# Nanobody swaps against a bacterial luciferase domain-containing protein

The target was a bacterial luciferase domain-containing protein, or possibly one domain of it. The site covered its N-terminal helix, the following strand and nearby loops, with many acidic side chains.

Target sequence: MKEKLLDELMQIPGLEEKHWPGRDDGFSSLLYRGKEFAHFHDDFELDLKLTKTLIAREGLSHPENSRVHPNRSKNSQWIELPIVENSDVERIVQLVKMAIQKL

Starting nanobody (VHH): QVQLVESGGGLVQAGGSLRLSCGASGTIDTIYSMGWYRQASGKQRELVASISRRDREDYADSVKGRFTISRDNAKNTVYLQMNSLKPEDTAVYYCKARVTEENTTKRYWGQGTQVTVSS

The predicted pose of the binder on its target:
Amino acid sequence: MKEKLLDELMQIPGLEEKHWPGRDDGFSSLLYRGKEFAHFHDDFELDLKLTKTLIAREGLSHPENSRVHPNRSKNSQWIELPIVENSDVERIVQLVKMAIQKL
Amino acid sequence: QVQLVESGGGLVQAGGSLRLSCGASGTIDTIYSMGWYRQASGKQRELVASISRRDREDYADSVKGRFTISRDNAKNTVYLQMNSLKPEDTAVYYCKARVTEENTTKRYWGQGTQVTVSS
């Protein structure tokens, strides 16, 4: 699913993926016009910076069983989004478009 | 710069098998993923299978259980074993790699190999 998501996201002009060659954990960042707004910790989730208002409006919640952010505040501007199904890909693409508008 | 070269395409009868290979060459830092895409005439290119640097395999629903992706890390080569082929699998198959180039991730495509499945 991550490859399919990246294929869709890379169609957005100004969006880049940056890797850290010293990391072996699958971490990478997404940047829009040089500004980081999201990252992958592995192949299974995208961590996305939105606003608290957008998180609430879109009905998003932080996963209770999160491995990578088990103690994230419900007031965080960051939301962990799972990448399991094709519908996750479509939803995340729309959320990314909202996120880059706030940059 | 990276070059991807596909091989193993051809004409096969329905129910048959083919094995595609894709070798990556050139100035290669880190390959984060390799995968196979296909494009049938008049259709959009679609992901068939991918394998990540951490060995996560993903498959399109239409090929699950029939196709198997694998890689040889020492040779920067990815394979697609295609079994129980159907006429609907007829397409040009493209190899793709996601690699690092100067801290930025770059995407490279092969030129494609034709797979034709006759009934």
């Amino acid at each position: 699913m991550k490859e399919k998501l990246l294929d869709e996201l890379m169609q957005i002009p100004g969006l880049e993926e940056k890797h850290w060659p010293g990391r072996d954990d699958g971490f990478s960042s997404l940047l829009y016009r040089g500004k980081e707004f999201a990252h992958f910790h592995d192949d299974f989730e995208l961590d996305l910076k939105l606003t608290k208002t957008l998180i609430a409006r879109e009905g998003l919640s932080h996963p209770e069983n999160s491995r990578v952010h088990p103690n994230r505040s419900k007031n965080s501007q960051w939301i962990e989004l799972p990448i399991v199904e094709n519908s996750d890909v479509e939803r995340i693409v729309q959320l990314v478009k909202m996120a880059i508008q706030k940059l | 710069q990276v070059q991807l070269v596909e091989s193993g395409g051809g004409l096969v009868q329905a129910g048959g098998s083919l094995r595609l290979s894709c070798g990556a060459s050139g100035t290669i830092d880190t390959i984060y993923s390799m995968g196979w895409y296909r494009q049938a005439s008049g259709k959009q290119r679609e992901l068939v299978a991918s394998i990540s640097r951490r060995d996560r395999e993903d498959y399109a629903d239409s090929v699950k259980g029939r196709f198997t992706i694998s890689r040889d890390n020492a040779k920067n080569t990815v394979y697609l074993q295609m079994n129980s082929l159907k006429p609907e699998d007829t397409a040009v198959y493209y190899c793709k790699a996601r690699v690092t180039e100067e801290n930025t991730t770059k995407r490279y495509w092969g030129q494609g190999t034709q797979v034709t499945v006759s009934s």

Every structure and effect described here was predicted by computation, and none came from a measurement. Residues are numbered sequentially along each chain, without an antibody numbering scheme. Each trial swapped binder residues in the baseline, meaning the best design so far, and was compared with it.

## CDR1 and CDR2 against the loops and helix

Trial 1 was Y32D + R56W. In CDR1, Y32 had rested against target H19; in CDR2, R56 had lain against target D43 and F44 and hydrogen-bonded to the D43 backbone. The predicted effect was negative. Both new residues kept the packing, but that hydrogen bond disappeared, as did a backbone bond between binder T105 and target E17. These losses, or added negative charge near an acidic site, may have been responsible.

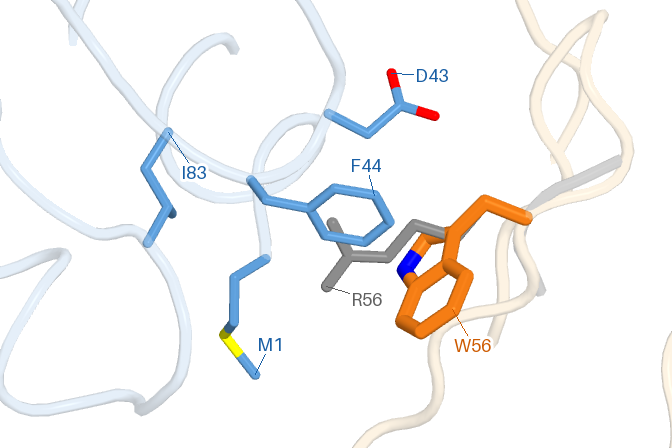
R56W beside target M1, D43 and F44, with the old side chain gray, the new one orange and target residues blue. These views use one predicted model apiece and draw its polar contacts as dashes; the description keeps to bonds found in a majority of the models.

Trial 2, S50L + R56I, changed R56 along with S50, a CDR2 residue touching E3 on the target helix. The pair was predicted to impair binding. No reliable bound arrangement emerged, so contacts could not explain the result.

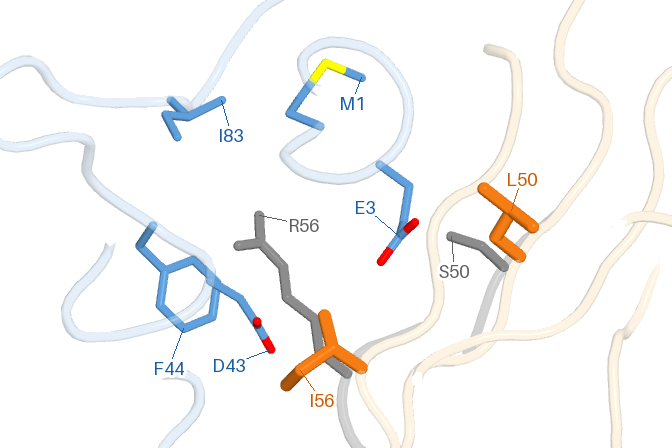
S50L + R56I with target E3, D43 and F44.

## CDR3 along the strand and the contacts at E3

Trial 3 made the single CDR3 swap N103Y, where asparagine had only grazed target K18, H19 and P21. The predicted effect was neutral, and the starting design remained the baseline. Tyrosine lay against target K18, W20 and P21 and formed a backbone hydrogen bond with H19, but the extra contact apparently offered little net benefit.

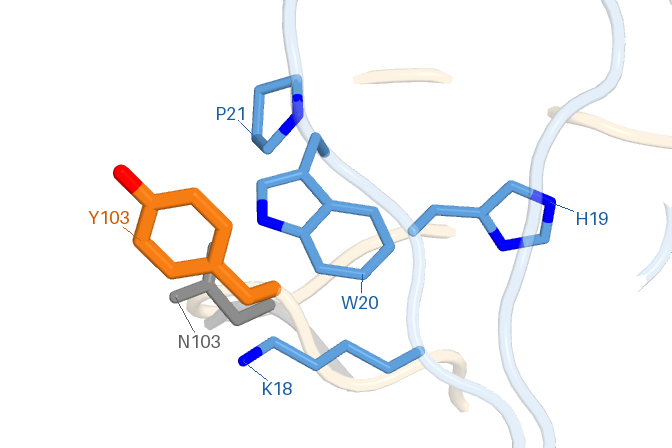
N103Y with target K18, H19, W20 and P21.

Trial 4 was T104L + T105S. T104 had scarcely reached target E17, whereas T105 had packed against and hydrogen-bonded to target E17 and H19. The swaps were predicted to improve binding, and both entered the baseline. L104 lay across target E16 and K18, while S105 kept hydrogen bonds to E17 and H19. Binder T100 gained contact with target H19, and binder R107 moved its salt bridge from target E17 to D7. Leucine plausibly helped by covering the nonpolar stems of two charged side chains.

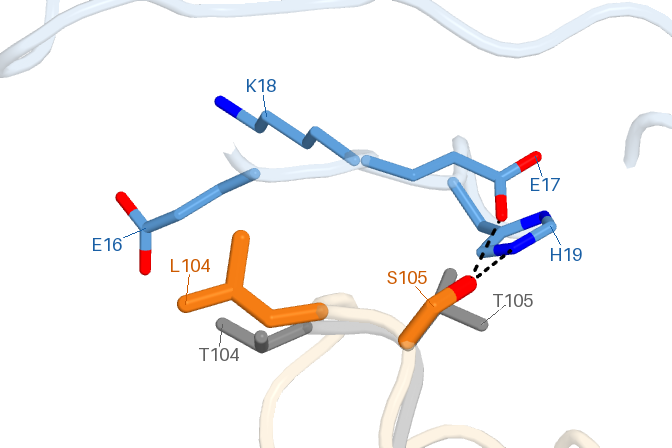
T104L + T105S with target E16, E17, K18 and H19.

In trial 5, L104N replaced the leucine resting on target E16 and K18. Its predicted effect was negative. Asparagine only brushed the strand, and binder T100 lost its packing, and S105 its hydrogen bond, with target H19. Since asparagine is polar and not much smaller than leucine, this suggested that nonpolar packing here supported the neighboring loop contacts.

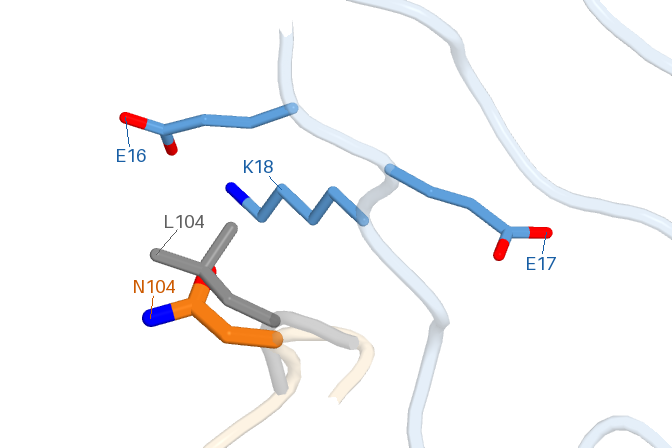
L104N with target E16, E17 and K18.

Trial 6 combined S33E + R98K. S33 in CDR1 had hydrogen-bonded to target E3, and R98 in CDR3 had formed salt bridges with target E3 and E17 while touching L6. The predicted effect was strongly negative, and the complex could not be modelled with confidence. Glutamate may have repelled target E3, and lysine may have failed to span both acids as arginine did.

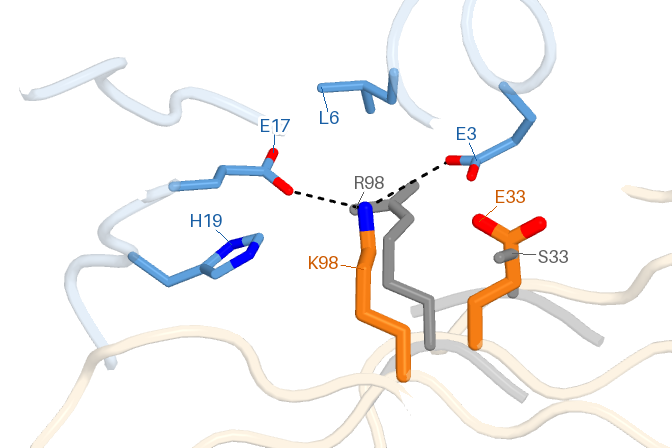
S33E + R98K with target E3, L6 and E17.

Trial 7, S50L + S105I, replaced one serine touching target E3 and another hydrogen-bonded to target E17 and H19. It was predicted to impair binding. L50 still touched E3, and I105 kept the backbone pairing while packing along the strand. Isoleucine has no hydroxyl, however, and the lost side-chain hydrogen bonds may have outweighed salt bridges gained elsewhere. S50L could also have contributed.

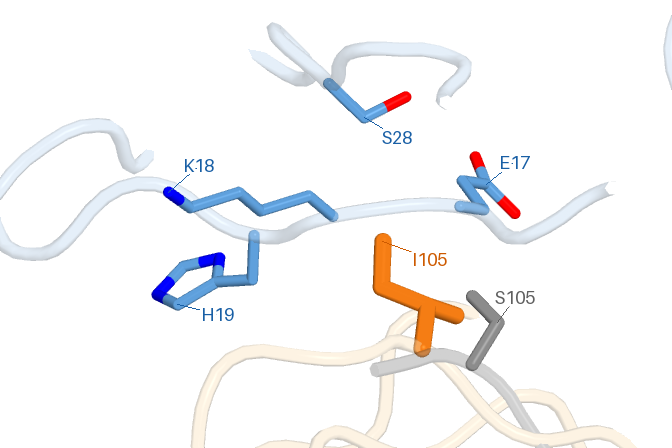
S105I with target E17, K18 and H19.

## The CDR2 edge and the CDR3 tip

Trial 8 was S52H + R56V, both in CDR2. In this baseline, S52 had lightly touched target D43, and R56 had covered D43 and F44. The predicted effect was negative. Both replacements made only glancing contact with D43, suggesting that valine was too short to reach target F44 and histidine offered no compensation.

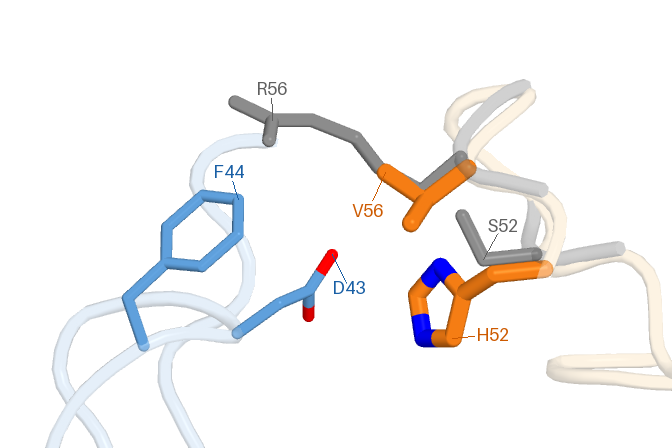
S52H + R56V with target D43 and F44.

Trial 9 introduced N103R + S105G. N103 had bonded to the target H19 backbone and touched P21, while S105 had bonded to target E17 and H19. The pair was predicted to impair binding severely. Both backbone bonds survived and R103 also reached target K18, but glycine lost all of serine's side-chain contacts. That loss and a more flexible loop were plausible causes, although arginine's share remained unknown.

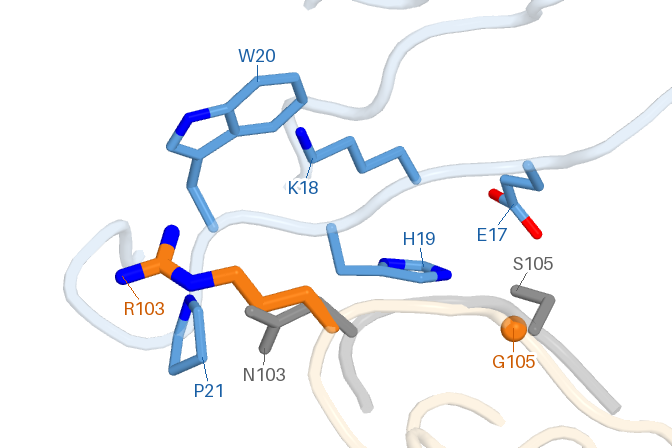
N103R + S105G with target E17, K18, H19 and P21.

In trial 10 the swaps were R54K + L104I. R54 in CDR2 had hydrogen-bonded to the target D24 backbone and leaned on D25; L104 had covered target E16 and K18. Predicted binding was essentially unchanged, and neither swap was kept. Lysine preserved the backbone bond and isoleucine the strand packing, as might be expected of such similar side chains.

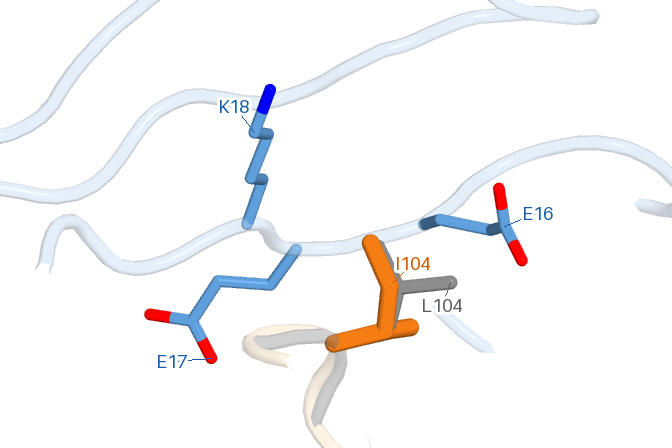
L104I with target E16, E17 and K18.

## The helix face around D7 and M10

Trial 11, Y32T + R107I, replaced the tyrosine on target H19 and a CDR3 arginine that had paired with target D7 and touched M10. The predicted effect was neutral, leaving the baseline in place. T32 still met H19, while I107 hardly reached D7. Binder R98 shifted a salt bridge from target E17 to D7, which may have compensated.

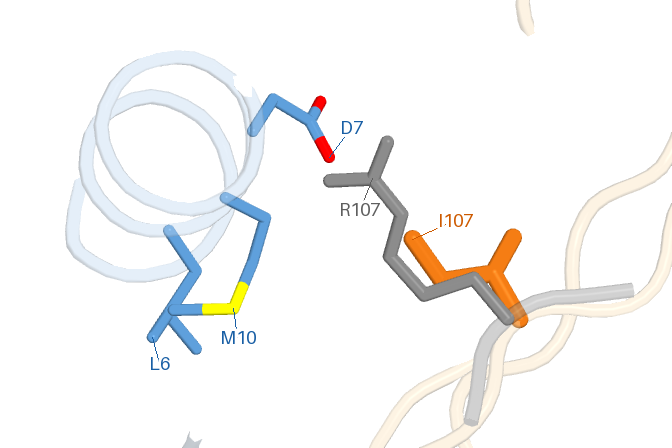
R107I with target L6, D7 and M10.

Trial 12 altered the same contacts with target H19, D7 and M10 through Y32F + R107G. This combination was predicted to impair binding. F32 stayed on H19, but G107 made no lasting contact. Binder K96 also lost its bridge to target E3, and binder T100 left H19. Removing the side chain at 107 seemed the likelier cause, perhaps by loosening CDR3.

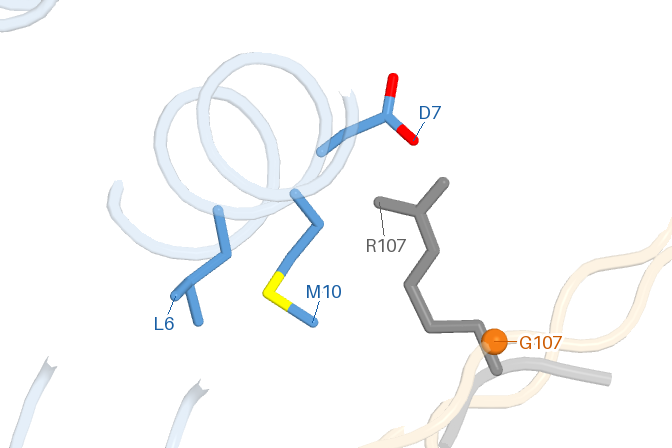
R107G with target L6, D7 and M10.

Trial 13 was R54V + K96T. R54 had contacted target D24 and D25, and K96 in CDR3 had formed salt bridges with target E3 and D7. The predicted effect was negative. V54 merely skimmed target D43, and T96 had no stable partner. Although other arginines gained salt bridges, losing two long, positive side chains probably suited this acidic surface poorly.

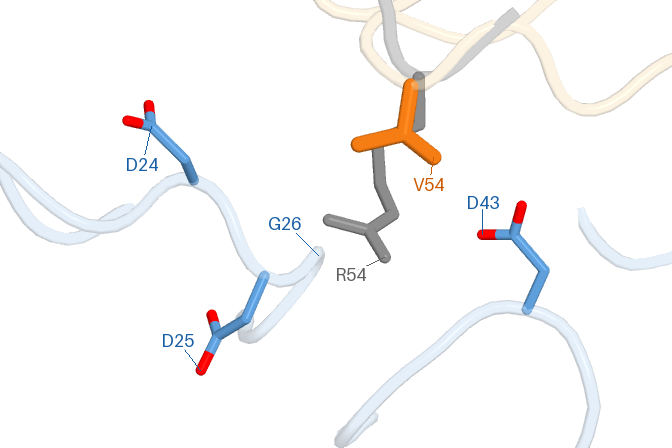
R54V with target D24, D25 and D43.

## The D43 and F44 patch

Trial 14, R56F + L104D, changed the residue on target D43 and F44 and the one on target E16 and K18. The swaps were predicted to impair binding. F56 maintained its packing, but D104 disengaged, and binder N103 and S105 lost their backbone bonds to the target. Aspartate, possibly repelled by target E16 and E17, was the more likely cause.

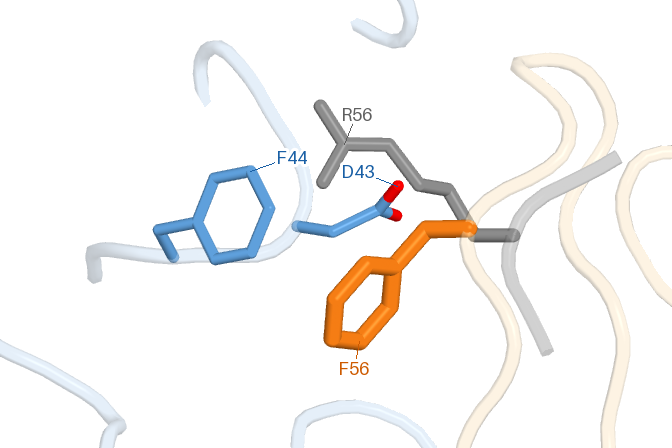
R56F with target D43 and F44.

Trial 15 paired S33A + R56Y. S33 had hydrogen-bonded to target E3, and R56 had rested on target D43 and F44. The predicted effect was positive, and both swaps joined the baseline. A33 packed against E3, and Y56 against D43 and F44. An aromatic ring may have fitted that patch better, or alanine may have sat more comfortably against the helix; the trial could not separate the two.

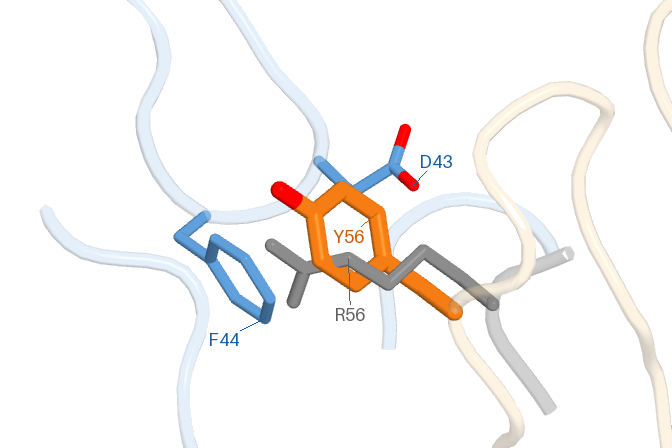
R56Y with target D43 and F44.

## Contacts around H19, M10 and D24

Trial 16 was Y32L + N103F. Y32 had touched target H19, and N103 had bonded to that residue's backbone while touching target P21. Predicted binding stayed about level, so neither swap was retained. The replacements reproduced those contacts, though binder S105 lost its bond to H19. Both positions appeared tolerant of different side chains.

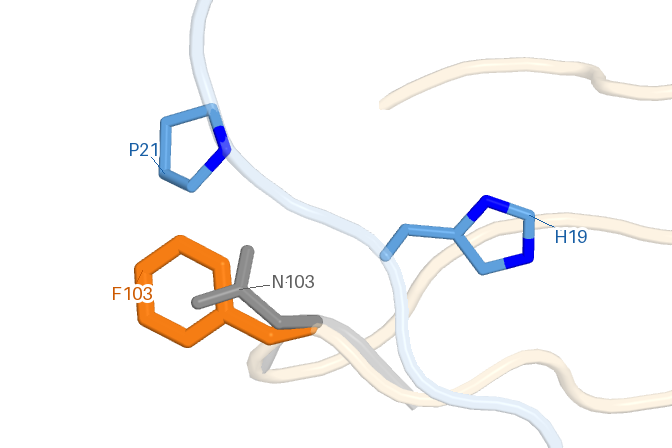
N103F with target H19 and P21.

In trial 17, R107Y replaced an arginine whose contact in this baseline was a salt bridge to target D7. The swap was predicted to improve binding and was carried forward. Tyrosine settled against target M10. Packing a ring on the nonpolar methionine apparently outweighed losing both that bridge and the one between binder K96 and target E3.

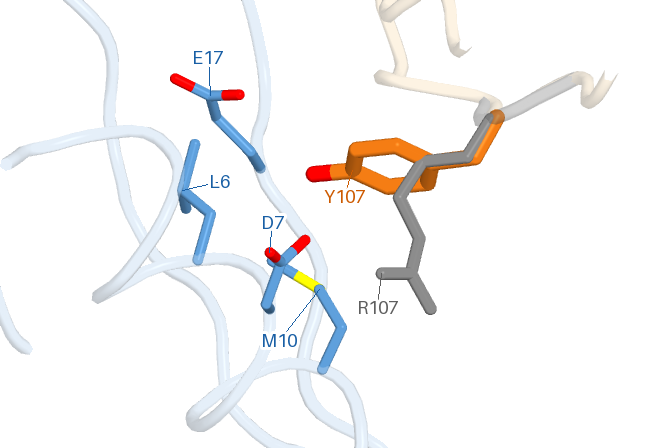
R107Y with target L6, D7, M10 and E17.

Trial 18, Y32K, changed only the tyrosine lying against target H19. The predicted effect was neutral, and the baseline kept tyrosine. Lysine also packed against H19, suggesting that this contact did not need a ring.

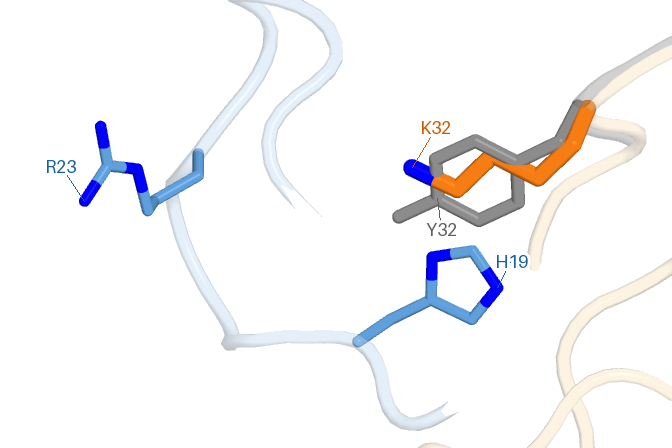
Y32K with target H19 and R23.

Trial 19 made R54K alone, where arginine had bonded to the target D24 backbone and touched D25. Little change in binding was predicted, and arginine stayed. Lysine kept the hydrogen bond but lost the D25 contact, which therefore seemed dispensable.

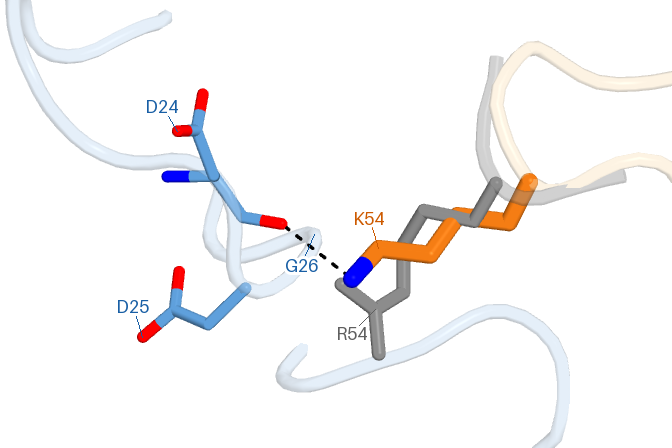
R54K with target D24, D25 and G26.

## The whole interface

The best design came from trial 17 and carried S33A + R56Y + T104L + T105S + R107Y. Together, these swaps were predicted to improve binding greatly over the start, and the interface was modelled with confidence.

Final sequence: QVQLVESGGGLVQAGGSLRLSCGASGTIDTIYAMGWYRQASGKQRELVASISRRDYEDYADSVKGRFTISRDNAKNTVYLQMNSLKPEDTAVYYCKARVTEENLSKYYWGQGTQVTVSS

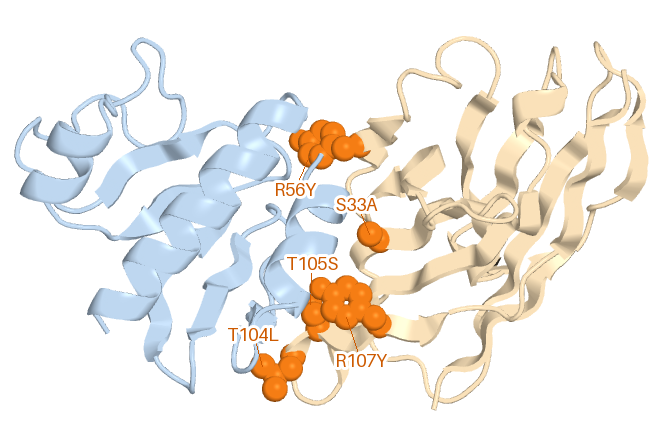
The final complex, with the target pale blue, the binder pale orange and side chains differing from the start as orange spheres.

Along the target strand, the predictions favored a CDR3 whose backbone paired with target E17 and H19. Binder position 104 called for leucine or isoleucine over target E16 and K18, and 105 appeared best suited to a small hydroxyl side chain. At the helix, they favored tyrosine at 107 against target M10, with binder K96 and R98 retained opposite target D7, E3 and E17. Tyrosine at 56 on target D43 and F44 was favored jointly with alanine at 33. Position 54 accepted arginine or lysine, while 32 and 103 tolerated several swaps without gain.

The clearest thing to avoid was a short polar or acidic residue at 104. On evidence from paired swaps only, the predictions also disfavored glycine at 105 or 107, isoleucine at 105, leucine at 50, valine or isoleucine at 56, acids at 32 or 33, and removing the positive charges at 54 and 96 together.